User: What chemical problem does a binder face on a surface that mixes acidic side chains with prolines, alanines and an aromatic ring? The target is a bacterial reactive intermediate/imine deaminase, and the design is an 81-residue minibinder.

Target: MIQPEGVARLPVFSSAVRSGDFIFLSGQLGALPGVNPPQLVEGGIEAETRQTFANISAVLEAAGATLADIVKCTVYLVDIDDYAAMNAVYIEYFPDDPPARAAVAGSGLALGARVEIDCIAAAP

Starting design: SKAEEAFRRLIEEVRKAGLDVGLFKAAAEVALHRFKRGRKLPIKLLAYTAKKLRKLSEKAAKAFEEFAKEVGVDYESLFNH

Co-folded model of the target and the binder:
């Protein structure tokens, strides 16, 4: 079990699990680190996407990995009209070519978030 | 390398200030990686980072300025984005 400093932990799942050559991250929201009860960053889809990657980076650090180790992400949106704004932020977080990706819009996310991203990383 | 040393000092100052390490590490890590490979730097991400650090910690902001210099970014230009 991997638990980064400042990232909220729920008793029903881990922030990440290492299995063999891969690290499987739980979905991350733009939740402010160290805030209880959990609270989203203000500023809409762009701010939420940036904070989501901050939280992903914290989980990866606890696992001894970096954003460069990400091989796949899945993006969950509530409103497909946020897709372009999310993408503009998303692409800036990958140091090389971006990973494999799926993106889908659903009916809702925890905390009323606009975006959730889960990722799989290669273990270093 | 001088860029790697500046990166480590930035992260140290972010941690000492009790700031969101993930937020600032993510930005600096991408920039360092692209710099080493001669790729286009993520200027909007760096601008966001610079503006946020300046509000939060003078020491972390100065460490970020040093880091920006080492990866070839005009620190002052970041405040025009």

Expert: It has to cover nonpolar patches spread over helices and loops while compensating any polar groups it takes away from water. All structures and effects discussed here come from computation, with no experimental measurement.

User: What does D20S do to the binder?

Expert: It is predicted to be damaging. D20, in a binder loop, rests against the target's P33 and hydrogen-bonds to its Q51. Serine may be too short to do the same, but the mutant has no reliable docked model to show this. The starting design stays.

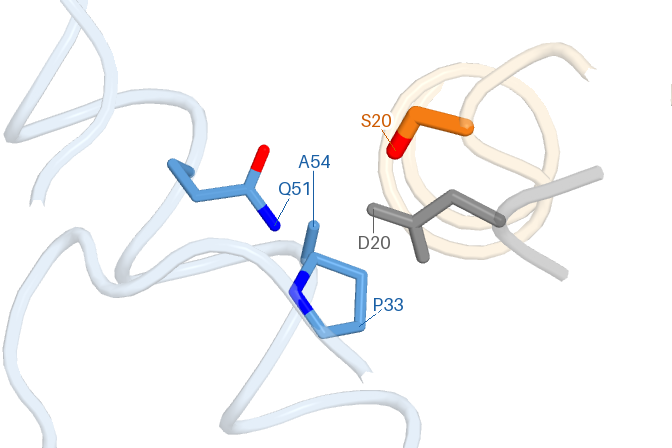
D20S near target P33, Q51 and A54, with the old side chain gray, the new one orange and target residues blue. The close-ups each come from a single predicted structure, whose polar contacts are dashed; the text goes by what most predictions agree on, which may be fewer bonds.

User: And R37S?

Expert: This is computed to be strongly unfavorable. R37, on binder helix 2, forms a salt bridge with D96 in a target loop. Serine has neither the reach nor the charge for that, which may be why no dependable pose emerges. Arginine stays.

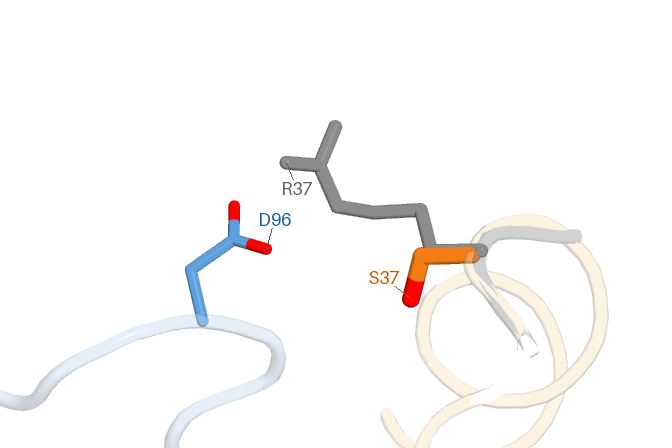
R37S beside target D96, overlaid on the earlier design's pose.

User: How about R34Q?

Expert: The modelled interaction gets stronger. R34, on helix 2, hydrogen-bonds to the backbone of target I91 and F94 and lies against P95. Glutamine keeps only the P95 contact.

Elsewhere, binder H33 trades the target's P95 and D96 for A68, binder R37 gains a salt bridge to D97, and binder R15 loses its bridge to E61. A smaller side chain may let the helix settle differently, though these mixed changes give no single cause. This mutant becomes the best design so far.

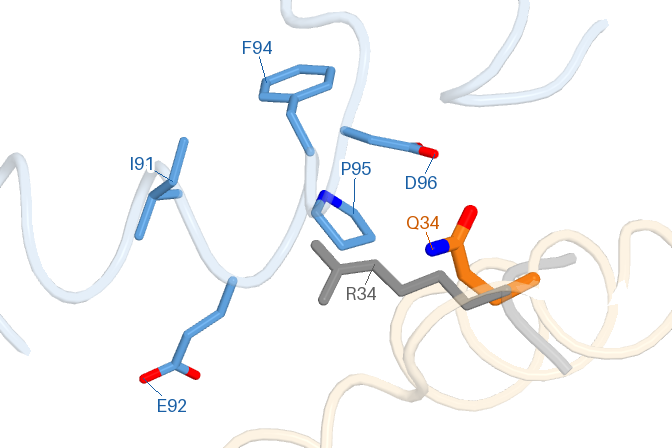
R34Q with target I91, E92, F94, P95 and D96.

User: What happens with L45F?

Expert: The substitution is predicted to be damaging. L45, on binder helix 3, sits against target E92 and Y93. Phenylalanine touches the same residues, while binder R37 loses its bridge to D97. The larger ring seems to add no new partner and may disturb the fit, so leucine is kept.

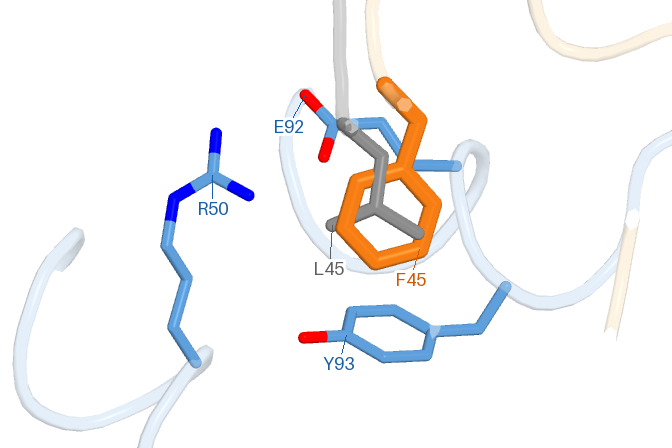
L45F with target R50, E92 and Y93.

User: What about D20N?

Expert: It is computed to be strongly favorable. Asparagine keeps the hydrogen bond to target Q51, although the P33 contact recedes in this model. It has nearly the shape of aspartate without the charge, so it plausibly costs less to withdraw from water.

Binder E29 also leaves target T66 and hydrogen-bonds to S57, coming close to the like-charged E61, and binder R37 loses its D97 bridge. D20N joins R34Q in the best design so far.

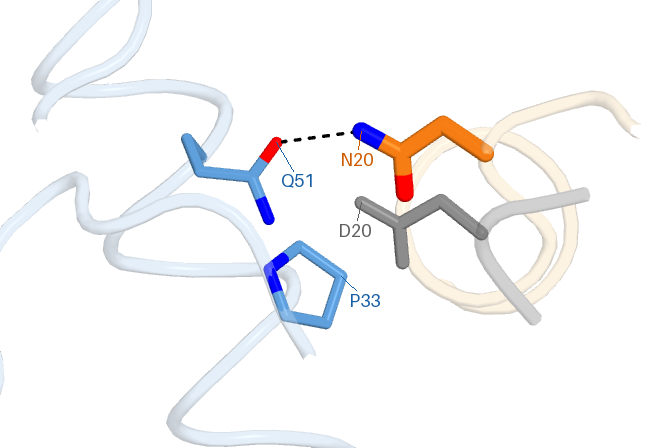
D20N beside target P33 and Q51.

User: How does R37F fare?

Expert: The modelled interaction gets much weaker. Binder R37 only grazes target D96 at this stage, yet with phenylalanine the binder cannot be placed with confidence. That faint contact hardly explains the loss, though a nonpolar ring is a poor match for an acidic loop. The mutant is dropped.

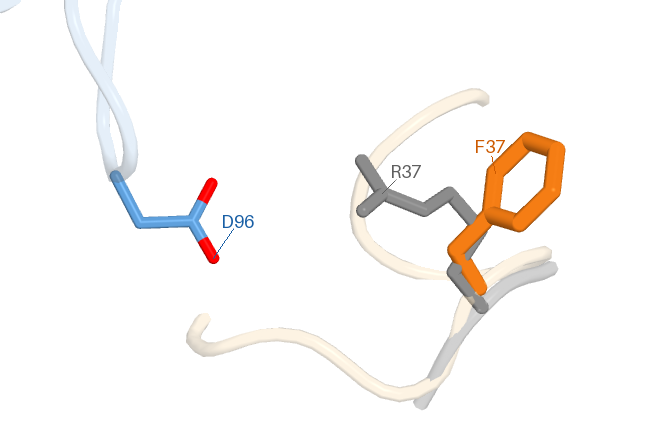
R37F beside target D96, overlaid on the earlier design's pose.

User: What does P42G do?

Expert: It is predicted to be severely damaging. P42, in the binder loop before helix 3, only brushes target E92 and P95, but the mutant has no trustworthy pose. Proline restricts the backbone and glycine frees it, so the likely loss is the shape of the loop. P42 remains.

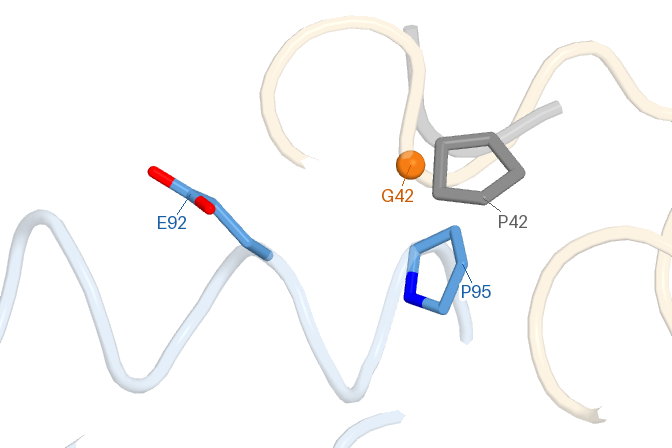
P42G near target E92 and P95, overlaid on the earlier design's pose.

User: And G22P?

Expert: This one is predicted to be advantageous. G22, at the start of binder helix 2, scarcely reaches target A54, whereas proline nestles against both A54 and P33. Its ring supplies nonpolar surface, and a helix's first turn usually accommodates proline well, so packing and rigidity may both help. The best design so far is now D20N/G22P/R34Q.

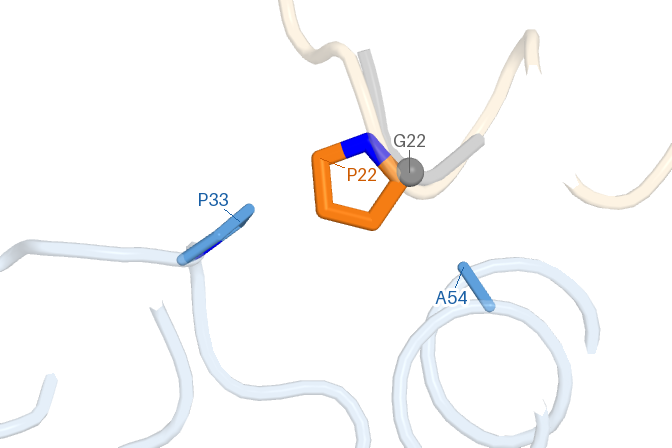
G22P with target P33 and A54.

User: What is the effect of H33N?

Expert: It is predicted to be tolerated, with essentially no change. Binder H33, on helix 2, leans on target A68, while asparagine only skims T66 and A68. The histidine contact apparently contributes little. The substitution is not carried forward.

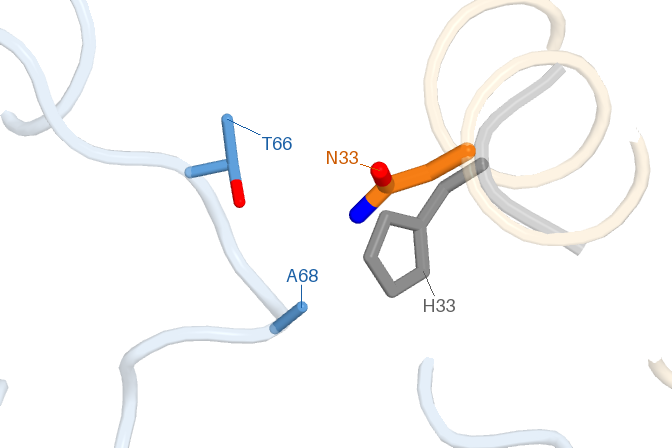
H33N near target T66 and A68.

User: What about A26W/R37K together?

Expert: The pair is computed to be strongly unfavorable, and no credible pose is found. Binder A26, on helix 2, lightly touches target F53, A54, S57 and Y93, where tryptophan may not fit. Binder R37 bridges to D96 in the current model, and lysine keeps the charge but changes its reach and geometry. Either substitution could be responsible, and neither is kept.

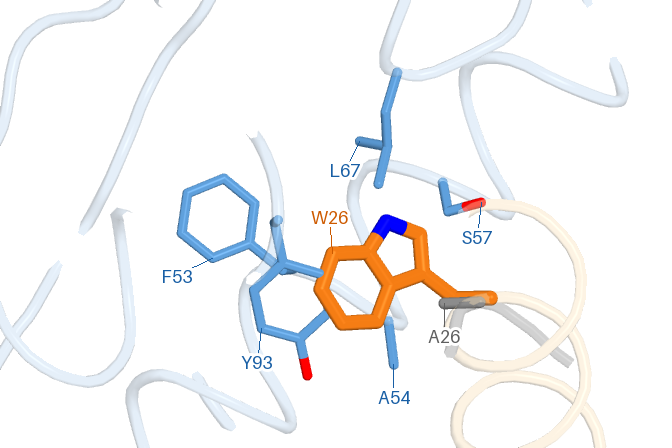
A26W among target F53, A54, S57, L67 and Y93, overlaid on the earlier design's pose.

User: How does N20E do?

Expert: The modelled interaction gets much weaker. Binder N20 now touches target P33 as well as hydrogen-bonding to Q51, and glutamate keeps both contacts. Binder P22, however, shifts off P33 and picks up A58. The Q51 bond alone seems insufficient, and the restored charge and extra length probably both cost something. Asparagine stays.

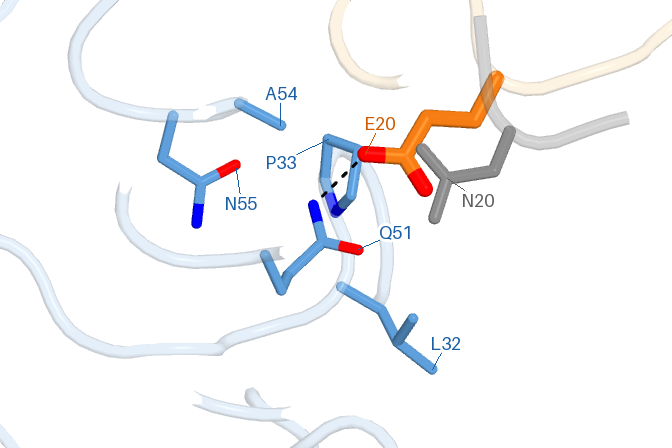
N20E with target L32, P33, Q51, A54 and N55.

User: And K59N?

Expert: It is computed to be about neutral. Position 59 lies on binder helix 4, and neither lysine nor asparagine makes lasting contact with the target. The best design so far is unchanged.

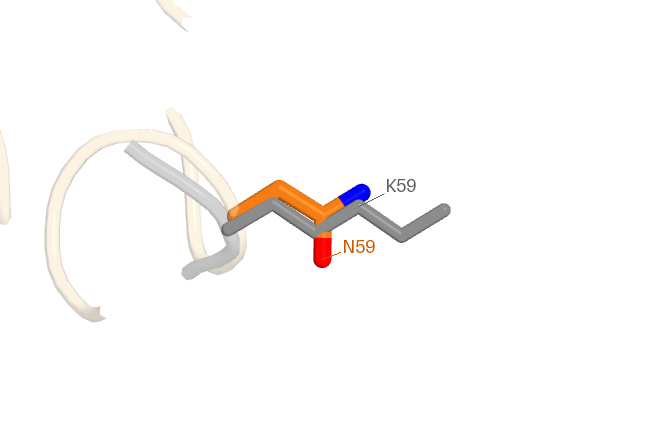
K59N, with no target residue close enough to be drawn.

User: What comes of R37Y?

Expert: It is predicted to be severely damaging. Tyrosine can donate a hydrogen bond but cannot replace the binder's salt bridge to target D96, and the docking becomes unreliable. Serine, phenylalanine and tyrosine all fare poorly here, which suggests that a long, positive side chain matters. R37 is retained.

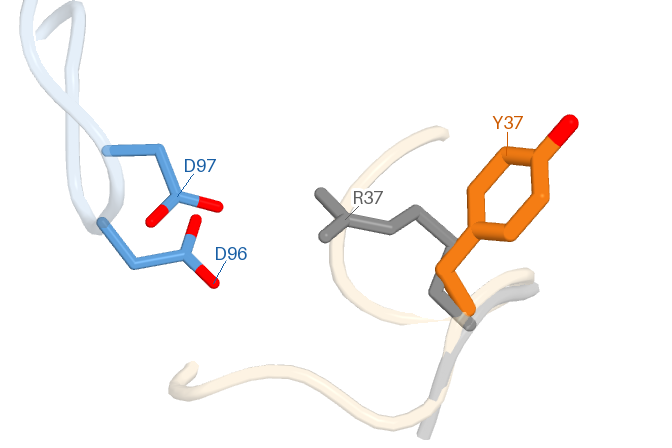
R37Y near target D96 and D97, overlaid on the earlier design's pose.

User: What does Q34L do?

Expert: This is computed to be strongly unfavorable. In the current model, binder Q34 lies against target P95 and also hydrogen-bonds to D96. Leucine keeps the packing but cannot make that bond. The pose shifts, and binder V30 loses touch with Y93 and P95. Given the arginine result too, the position seems to suit a polar side chain of moderate length, so glutamine stays.

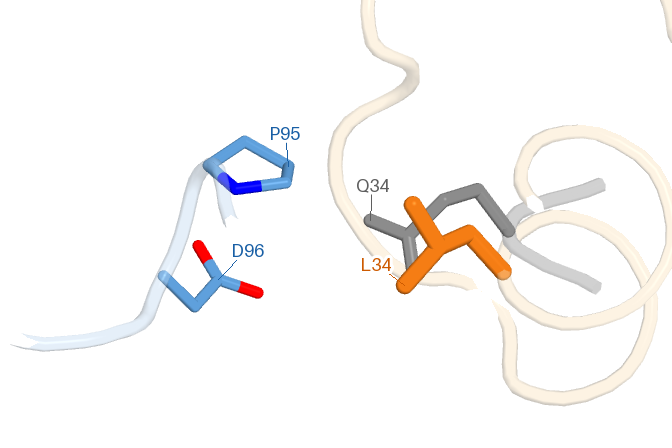
Q34L beside target P95 and D96.

User: How about K25M?

Expert: The modelled interaction gets much weaker. K25, on binder helix 2, forms a salt bridge with E61 on a target helix. Methionine is similarly long but uncharged, and it yields no convincing pose. The charge is probably what counts, and lysine is kept.

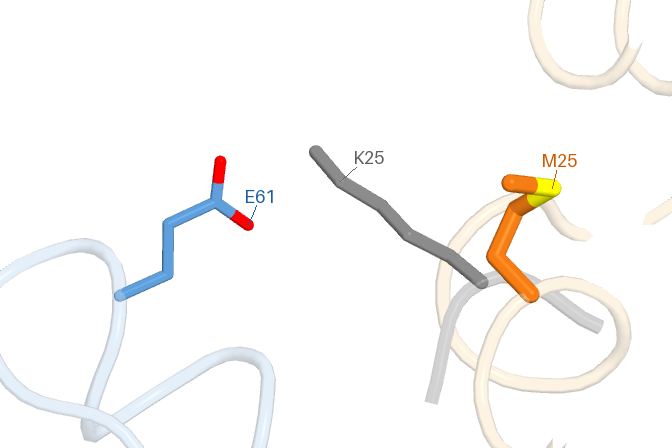
K25M beside target E61, overlaid on the earlier design's pose.

User: And Y48Q?

Expert: It is predicted to be damaging. Y48, on binder helix 3, lies against target R50. Glutamine still reaches R50, and binder A26 gains contact with A54, but binder V30 comes away from Y93. A broad aromatic face probably supports the arginine better than an amide does. Tyrosine stays.

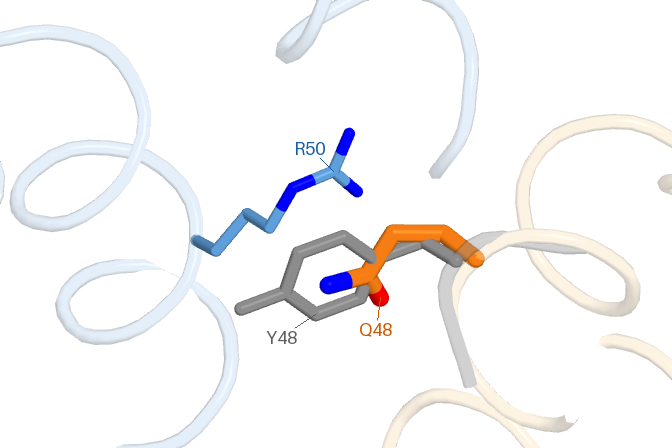
Y48Q beside target R50.

User: What happens with H33I/H81Q?

Expert: Together they are predicted to be advantageous. Binder H33 touches target A68, while isoleucine covers both T66 and A68, whose methyl groups suit a branched hydrocarbon. Binder E29 returns to T66 and gives up its hydrogen bond to S57.

Position 81, the binder's C-terminus, has no persistent target contact with either residue. H33I is therefore the likelier contributor, but no mutant isolates it. Both substitutions enter the best design so far.

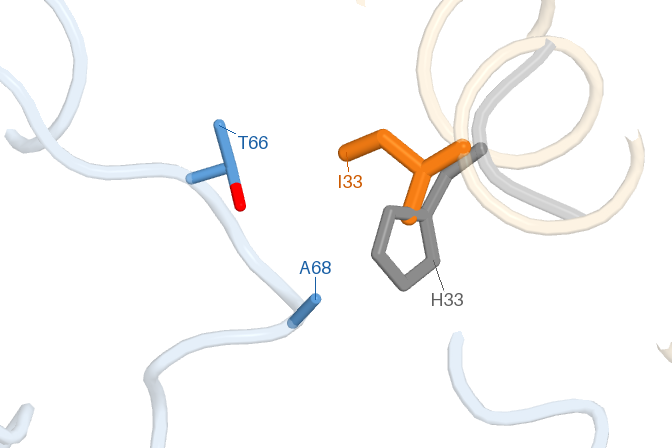
H33I with target T66 and A68.

User: What about N20T?

Expert: It is computed to be strongly unfavorable. Threonine still meets target P33 but loses the binder's hydrogen bond to Q51, so it is not adopted. Across this position, serine and threonine appear too short, while aspartate and glutamate reach Q51 but carry a charge. Only asparagine among them combines reach with neutrality.

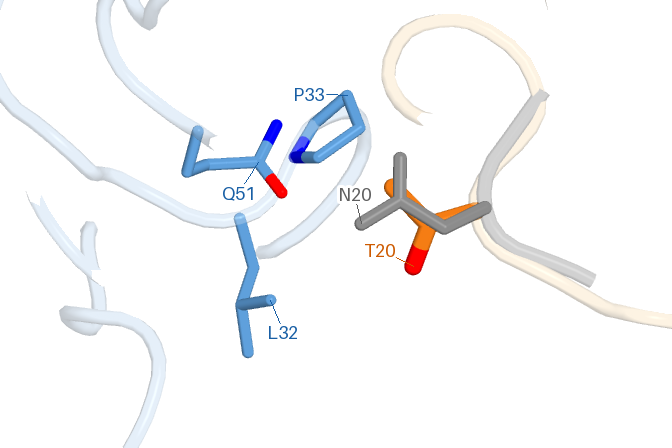
N20T with target L32, P33 and Q51.

User: Which design comes out best overall?

Expert: It is D20N/G22P/H33I/R34Q/H81Q. Its modelled interaction is much stronger than that of the starting design, and its interface is predicted with confidence.

Final design: SKAEEAFRRLIEEVRKAGLNVPLFKAAAEVALIQFKRGRKLPIKLLAYTAKKLRKLSEKAAKAFEEFAKEVGVDYESLFNQ

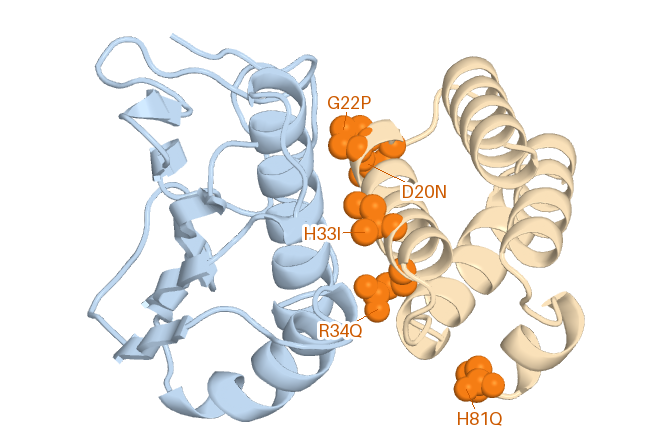
The whole final complex, with the target pale blue, the binder pale orange and side chains that differ from the start as orange spheres.

User: So what does this target want from a binder?

Expert: The predictions favor a neutral amide at binder position 20, hydrogen-bonded to target Q51, with a proline at 22 against target P33 and A54. Along helix 2, they favor lysine at 25 for target E61, glutamine at 34 for P95 and D96, and probably a branched nonpolar residue at 33 over T66 and A68.

They also favor positive charge near the target's acidic loop. Binder R39, never varied, bridges to D96 and D97 in the final model, and R37 is worth keeping even though it makes no clear contact there. Beyond that, they favor proline at binder position 42 beside target P95, leucine at 45 against E92 and Y93, and tyrosine at 48 against R50.

The predictions argue against acidic or short hydroxyl side chains at binder position 20, loss of charge at 25 or 37, leucine at 34, glycine at 42, phenylalanine at 45 and glutamine at 48.